# Fitting a minibinder to a Methylosinus DUF7710 domain

A serine in an exposed loop offers its backbone as a hydrogen-bonding partner, just beside a group of phenylalanines. It belongs to our target, a DUF7710 domain-containing protein from Methylosinus, and our binder is a helical miniprotein of 86 residues. Every structure and binding change here is a computational prediction, not an observation.

Target sequence: MVDVWVFNGNSSRFPSAIFVSKDKAMQWASEKGLAGTLTKYPVDIPLYDYAIENGWFKPKSEKHCSSEFIGNFSSASQDHIHIGSEDPSC

Starting binder: SPLKRFLKTLDLEDMKAQAQTIYRLLYRVGKKNGVSKRVVSKLVEAFDRALKKGPEEVVKDLTDKEAKVLMGLLEEMVEAGQIPLQ

In silico complex, binder last:
């Protein structure tokens, strides 16, 4: 099972980078002073299915089974890091 | 706390399953309301804890002023139809 780390800037709908190595992703974000979220994803497994298999999510309504919900799915239970690049003097 | 009571009116289970969208919306609404990036980041991390561990966790590291800011941002998102009520 290969996992990747996906970086999304705080304002972006699209990721700007994908790394196999968490440490390399963290180093890149630090070097560039980035602010965003670094989130772990399994490769070749839709996150919606993965979350159900891991017990992170249990569909309870028609909305939860809709194409829109599935396609927009992300879980706070995913391993993730909030990266801030606030004022350097802070 | 008012924030904790407010959070119980939200469908946190639904929001937990849309976490990336929720974080992005919080940053956007925070910027719109003149909240600094540093404060928004703190609020997002506090709300992340509420999504993972329940509404009681959100107040651990927030001042009363910060809690009021977070509640106001979330209320604006509810009014805009961006997040669900219970």
């Amino acid at each position: 099972m290969v996992d990747v780390w996906v970086f999304n800037g705080n304002s972006s709908r699209f990721p700007s980078a994908i790394f196999v190595s968490k440490d390399k992703a963290m180093q890149w974000a630090s070097e560039k002073g980035l602010a965003g979220t670094l989130t772990k994803y399994p490769v070749d497994i839709p996150l919606y299915d993965y979350a159900i298999e891991n017990g992170w999510f249990k569909p309870k309504s028609e909305k939860h089974c809709s194409s829109e919900f599935i396609g927009n799915f992300s879980s706070a239970s995913q391993d993730h890091i909030h990266i801030g690049s606030e004022d350097p003097s802070c | 706390s008012p924030l904790k009571r407010f959070l119980k009116t939200l469908d946190l289970e639904d929001m937990k399953a849309q976490a990336q969208t929720i974080y992005r919306l919080l940053y956007r609404v925070g910027k719109k309301n003149g909240v600094s990036k540093r404060v928004v980041s703190k609020l997002v991390e506090a709300f992340d804890r509420a999504l993972k561990k329940g509404p009681e966790e959100v107040v651990k590291d927030l001042t009363d002023k910060e809690a009021k800011v977070l509640m106001g941002l979330l209320e604006e998102m509810v009014e805009a139809g961006q997040i669900p009520l219970q």

That serine is the target's Ser74, and the binder's residues 17 to 20 run along it. The binder's third helix continues toward the target's Asn10 loop, while its fourth faces the target's His80, His82 and tail. Each variant is compared with the baseline, the best design so far, and all changes are made in the binder.

## The Ser74 and Asn10 loops

Would Ala19Leu, Arg24Ala and Tyr27Ile hurt the binder's grip? Yes, predicted binding weakens greatly. The binder's Ala19 sits tight against the target's Ser74 to Ala76, while its Arg24 and Tyr27 rest on the Asn10 loop. Leucine may crowd the first spot as the smaller side chains uncover the second, but the variant cannot be placed reliably enough to tell.

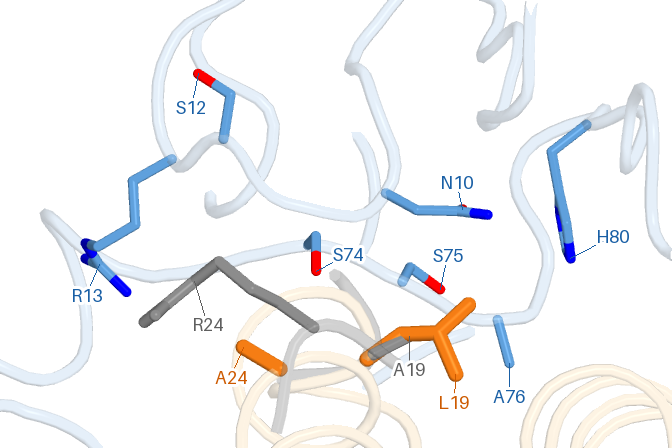
Ala19Leu and Arg24Ala near the target's Ser74 to Ala76 and Arg13, with old side chains gray, new ones orange and target residues blue. Dashes in these pictures mark polar contacts in a single prediction; the text goes by what most predictions agree on, which may be fewer bonds.

Are Lys16Leu and Tyr27Arg likely to make the binder stickier? No, likely far less sticky. Leu16 keeps the backbone bond to the target's Ala76, but its hydrocarbon side chain cannot replace lysine's hydrogen bond to Ser77. Arg27 gains a bond to the target's Asn10, though it may also bring unwelcome positive charge toward Arg13.

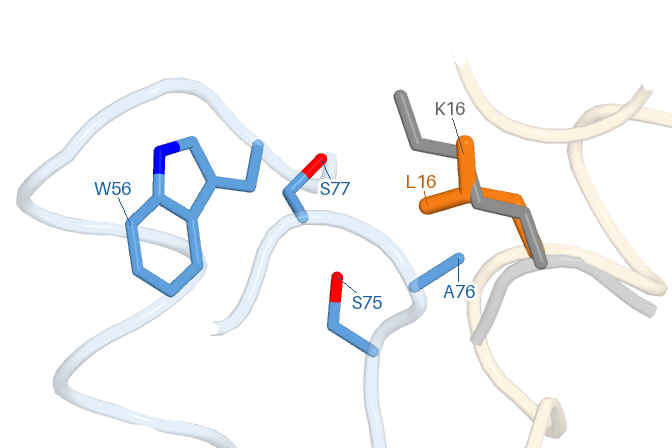
Lys16Leu beside the target's Trp56, Ala76 and Ser77.

How would you characterise Gln18Met, Ala19Thr and Gln20Tyr? Very unfavourable: predicted binding suffers badly. All three original residues hydrogen-bond to the target's Ser74, and Gln20 also reaches Thr39. No trustworthy complex emerges, so it is only an inference that branched threonine or bulky tyrosine disrupts this close approach.

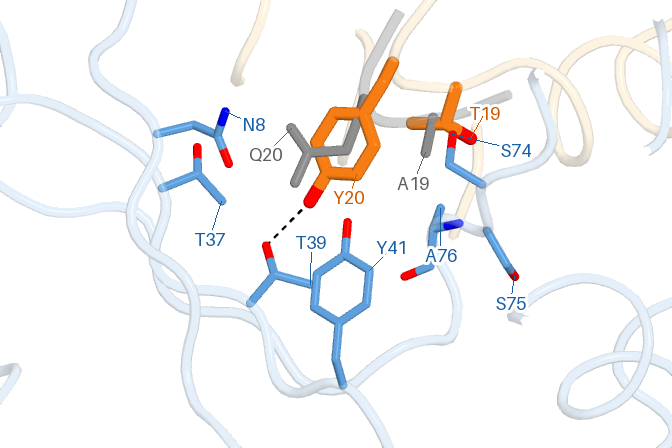
Gln20Tyr and Ala19Thr near the target's Thr39 and Ser74 to Ala76.

## The target's tail and histidines

Would you keep or drop Tyr27His, Lys37Arg and Arg38Trp? Keep them; predicted binding improves, and this becomes the baseline. His27 adds a hydrogen bond to the target's Asn10, which tyrosine only leaned against. Arg38 touched the target's Glu86, whereas Trp38 bonds to that residue's backbone and spreads over Asp87 and Pro88, proline being a natural partner for an aromatic ring. Arg37 just grazes the target's Ala35 and Gly84. The changes share the credit.

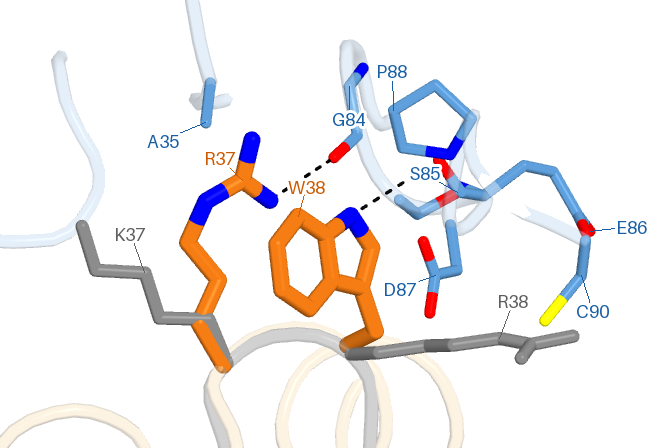
Arg38Trp and Lys37Arg near the target's Ala35 and Gly84 to Pro88.

Do Val44Ser, Asp48Asn and Lys52Ser increase binding, decrease it or leave it unchanged? They decrease it sharply in the prediction. The binder's Asp48 hydrogen-bonds to the target's His80 and His82, but Asn48 turns to Ala76 instead. Ser44 gives up a faint contact with His82, and Ser52 still touches Ala76. A carboxylate probably suits the histidines better than a neutral amide does.

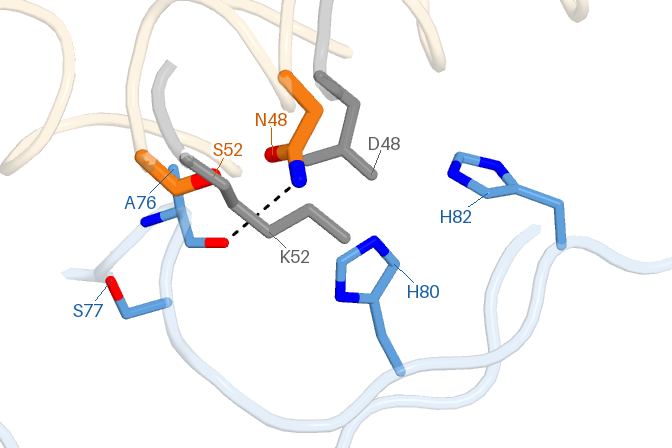
Asp48Asn and Lys52Ser beside the target's Ala76, His80 and His82.

## The binder's third helix and its approach

Is the variant with Tyr23Trp, Arg24Thr and His27Thr a stronger binder? No, it is predicted to be weaker. Trp23 adds the target's Thr37 to the existing His82 contact, but Thr24 no longer reaches Arg13 and Thr27 makes no hydrogen bond to Asn10. Short threonines may cover this loop too thinly.

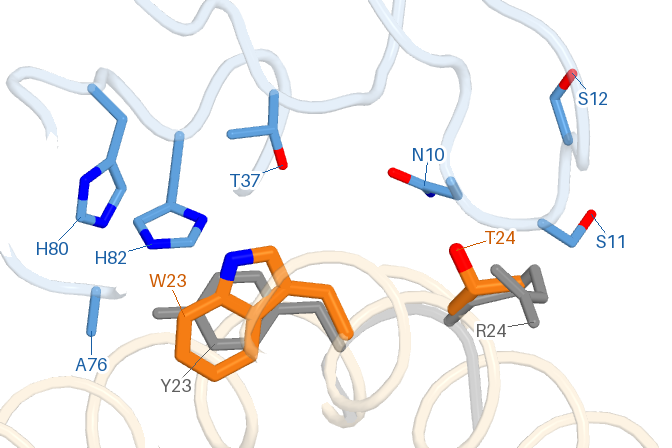
Tyr23Trp and Arg24Thr near the target's Ser11, Thr37 and His82.

Would Lys8Leu, Gln20Phe and Trp38Arg loosen the grip? Yes, they are expected to weaken it. Position 8 stays clear of the target. Phe20 spreads across the target's Thr37, Thr39, Gln78 and His80, but the glutamine's bond to Thr39 goes, as does the backbone pairing of the binder's Ala19 with Ser74. Arg38 only skims the tail that tryptophan covered. Extra contact in one place may not repay losses in others.

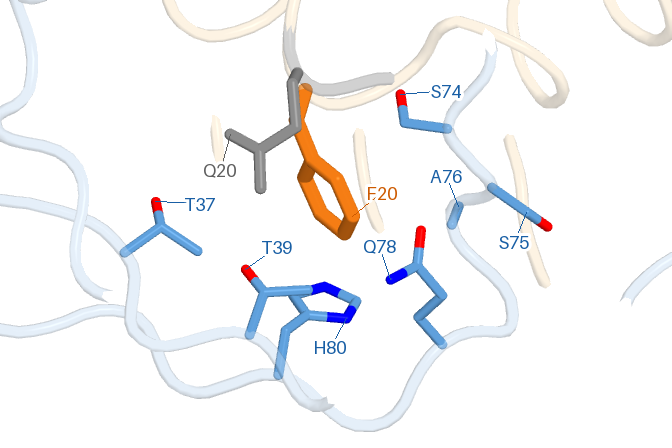
Gln20Phe among the target's Thr37, Thr39, Ser74, Gln78 and His80.

Should Lys16Glu and Arg24Val make the binder stickier? No, it is likely much less sticky. Glu16 enriches the hydrogen bonding with the target's Ser75 to Ser77, so its contacts do not explain the loss. Val24 hardly reaches the loop where arginine lay against the target's Ser11 and Arg13. Either that gap or the reversed charge at position 16 could be costly.

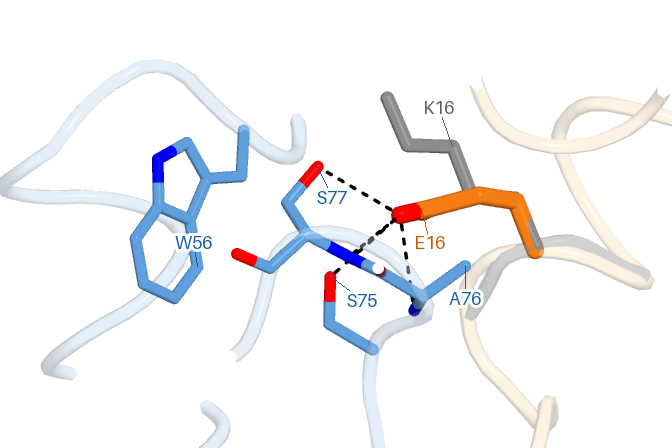
Lys16Glu beside the target's Ser75, Ala76 and Ser77.

What is the effect of Ala17Ile, Arg28Trp and Ser41Ala? Strongly unfavourable, by the prediction. Ile17 meets the same target residues as alanine, Phe57, Phe69 and Phe73, but the binder's Gln18 loses its backbone bond to Ser74 and its Glu13 loses a salt bridge to Lys60. The larger side chain may be levering this stretch away. Trp28 finds no lasting partner, and Ala41 touches the target's Ser85 as serine did.

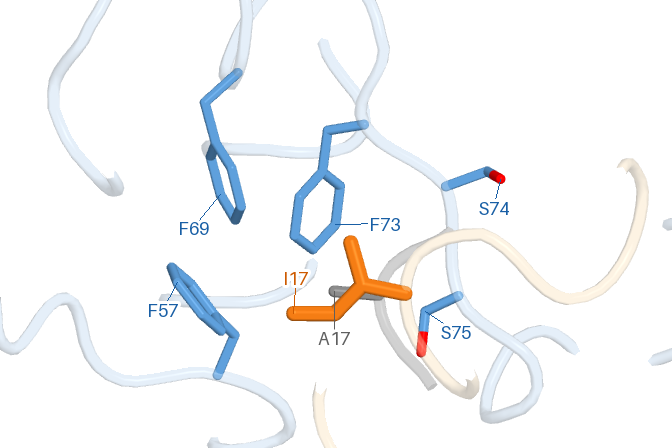
Ala17Ile against the target's Phe57, Phe69 and Phe73.

Would you keep Tyr23Trp and Arg24Tyr? Yes; modelled binding improves, giving a new baseline. Where Tyr23 touched the target's His82, Trp23 also covers Thr37, Ala76 and His80. Tyr24 lies along the target's Ser11, Ser12 and Arg13, replacing a positive charge beside an arginine with a ring that can stack against it. Trp23 also appeared in the weaker threonine variant, so its company seems to matter.

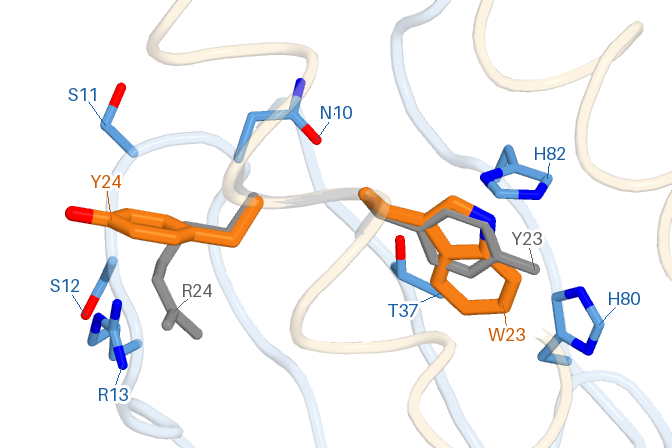
Arg24Tyr and Tyr23Trp near the target's Ser11 to Arg13, Thr37, His80 and His82.

How would you classify binding after Lys16Leu, Gln18Ile and Lys52Arg? Greatly decreased, in the prediction. In the baseline, Lys16 bonds to the target's Ala76 and Ser77, Gln18 lies against Phe69 while bonding to Ser74, and Lys52 touches Ala76. The variant's placement is too uncertain to show what replaces these contacts, though Leu16 has now featured in two steep declines.

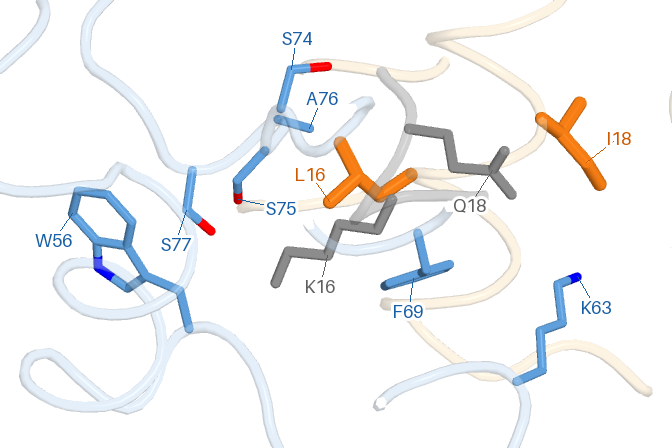
Lys16Leu and Gln18Ile, laid onto the earlier design's pose, near the target's Phe69 and Ser74 to Ser77.

Do Trp23Tyr and His27Tyr give a stronger binder? No, a far weaker one is predicted. Both restore starting residues: Tyr23 retains only the target's His82, and Tyr27 touches Asn10 without a hydrogen bond. The binder's Tyr24 and Trp38 remain, so they apparently cannot compensate for losing this pair.

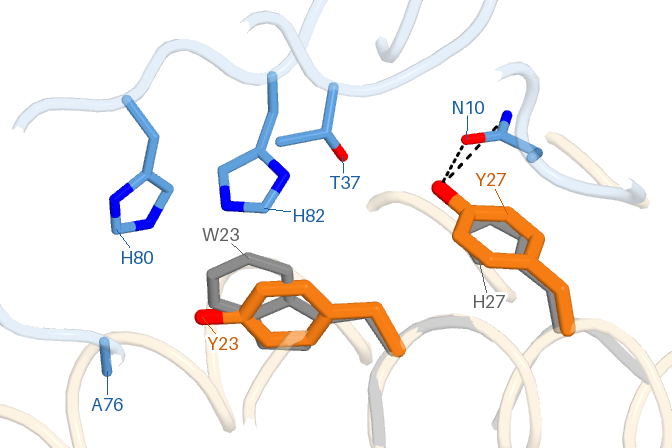
Trp23Tyr and His27Tyr near the target's Asn10, Thr37, His80 and His82.

## Around Phe69, Ser74 and Ala76

Would Asp14Trp, Gln20Leu and Lys52Arg hurt the grip? No, they are predicted to improve it, and the baseline moves here. Trp14 trades bonds with the target's Lys63 and His64 for hydrophobic contact with Phe69, while the binder's Asp11 takes over the Lys63 salt bridge. The binder's Gln18 gains a bond to the backbone of Phe69. Leu20 gives up the target's Thr39 but holds Ser74, and Arg52 touches Ala76 as lysine did. A lost polar contact can seemingly be affordable when neighbours make up for it.

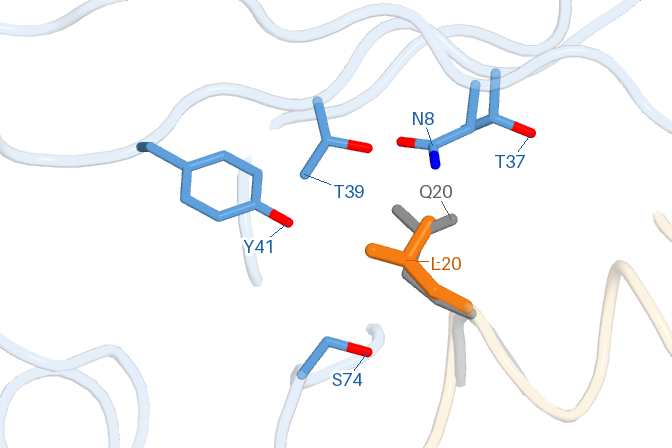
Gln20Leu near the target's Asn8, Thr39 and Ser74.

Are Tyr24Phe and Asp48Arg likely to add stickiness? No, the binder likely becomes far less sticky. Phe24 keeps tyrosine's contacts along the target's Ser11 to Arg13. Arg48 bonds to the target's His80 but not His82, and the binder's Trp23 slips off Thr37 and His82. Losing the aspartate looks the likelier cause, although the missing hydroxyl is not tested alone.

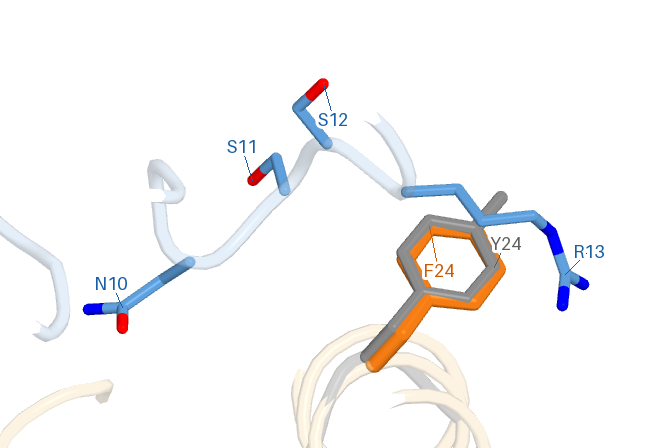
Tyr24Phe beside the target's Asn10 to Arg13.

How would you describe Asp11Phe, Lys16Leu and Leu51Tyr? Highly unfavourable: computed binding falls steeply. Phe11 forfeits the salt bridge to the target's Lys63, and Leu16 moves from Ala76 and Ser77 toward Trp56 and Phe57. Tyr51 reaches farther than leucine and bonds to the target's Ser77, but the binder's Trp14 leaves Phe69 and its Ala17 leaves Phe57. The new contacts appear to cost the existing fit.

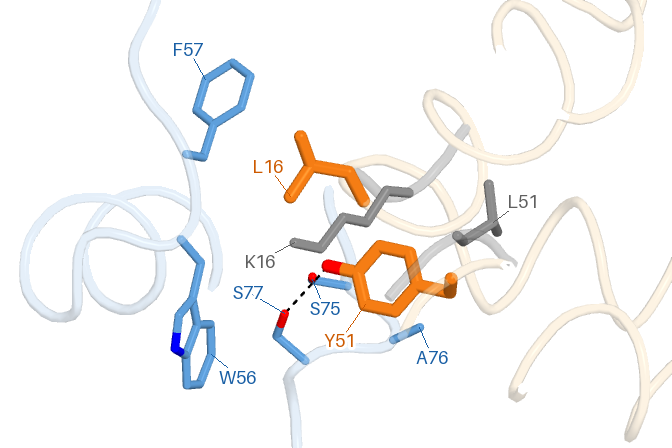
Lys16Leu and Leu51Tyr near the target's Trp56, Phe57 and Ser75 to Ser77.

Would you keep or drop Ala19Lys, Asp48Ser and Leu51Phe? Drop them; predicted binding suffers greatly, and no dependable arrangement is found. Lysine may not fit where Ala19 hugs the target's Ser75 and Ala76, and serine is probably too short to bridge the histidines as Asp48 does. Phe51 adds bulk where leucine only brushed Ala76.

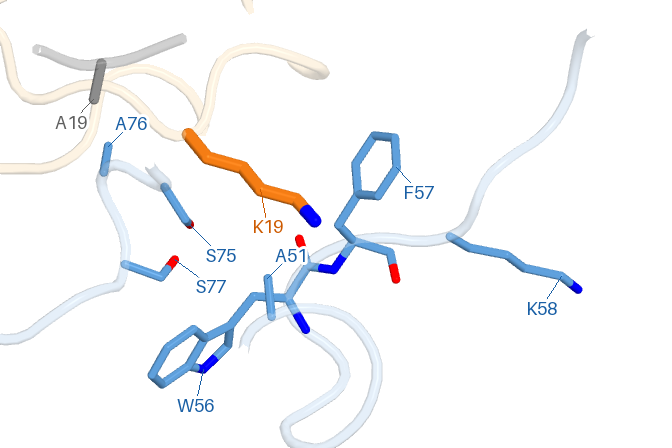
Ala19Lys, laid onto the earlier design's pose, near the target's Trp56, Phe57 and Ser75 to Ser77.

Is binding increased, decreased or unchanged by Asp11Leu and Ala17Gly? It is predicted to decrease heavily. Leu11 cannot form a salt bridge with the target's Lys63. Gly17 keeps the backbone bond to Ser74, but without alanine's methyl group it loses all the phenylalanines, and the binder's Lys16 lets go of Ala76 and Ser77. Together with the isoleucine variant, this suggests a pocket sized for alanine.

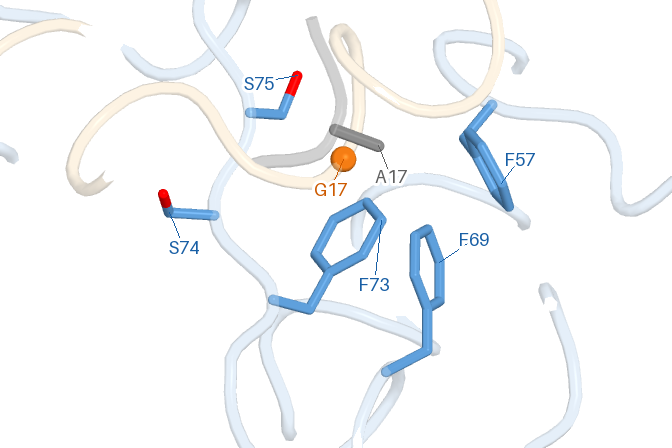
Ala17Gly beside the target's Phe57, Phe69, Phe73 and Ser74.

Is the variant with Leu20Met, Ser41Asn and Arg52Met a stronger binder? No, it is modelled as weaker. Met20 adds contact with the target's Asn8, Asn41 adds bonds to Asn10 and Gly84, and Met52 extends to Ser77. Meanwhile the binder's Lys16 loses its bond to Ser77 and its Trp23 leaves Thr37 and Ala76, which may outweigh those gains.

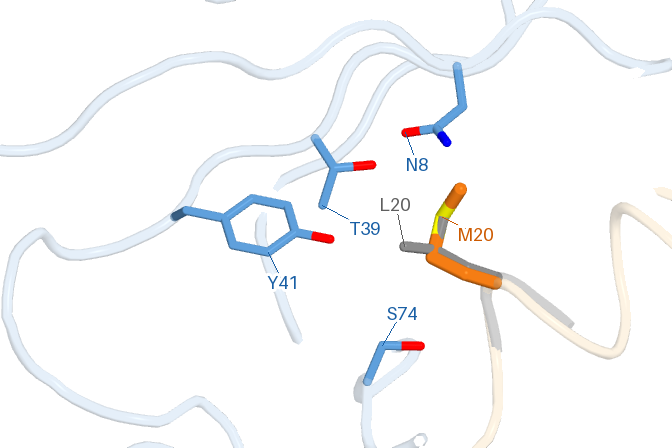
Leu20Met near the target's Asn8, Thr39, Tyr41 and Ser74.

## The resulting interface

The best design carries Asp14Trp, Gln20Leu, Tyr23Trp, Arg24Tyr, Tyr27His, Lys37Arg, Arg38Trp and Lys52Arg. It is predicted to bind far better than the starting binder, with a confidently modelled interface.

Final binder: SPLKRFLKTLDLEWMKAQALTIWYLLHRVGKKNGVSRWVVSKLVEAFDRALRKGPEEVVKDLTDKEAKVLMGLLEEMVEAGQIPLQ

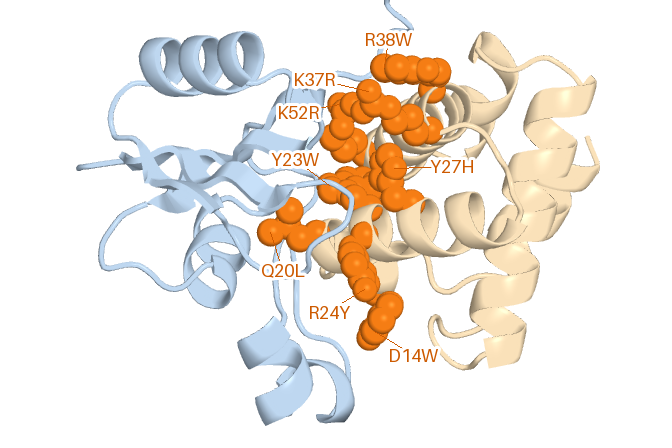
The whole final complex, with the target pale blue, the binder pale orange and side chains that differ from the start as orange spheres.

Because changes came in groups, the preferences at single positions are inferences. The predictions favour a close backbone fit of binder residues 16 to 20 against the target's Ser74 to Ala76. That means lysine at 16, alanine at 17 among the phenylalanines, glutamine at 18, alanine at 19 and leucine at 20.

Around this core they favour broad rings: the binder's Trp14 on Phe69, Trp23 between Thr37 and His82, Tyr24 along Ser11 to Arg13, and Trp38 on the tail. They also favour well-matched polar partners, with the binder's Asp11 facing Lys63, His27 facing Asn10 and Asp48 bridging His80 and His82.

The predictions argue against resizing either alanine, replacing Lys16 or Asp48, placing an aromatic ring at 20, or shortening the side chain at 24. Above all, they disfavour new contacts that come at the price of the fit along the target's Ser74 loop.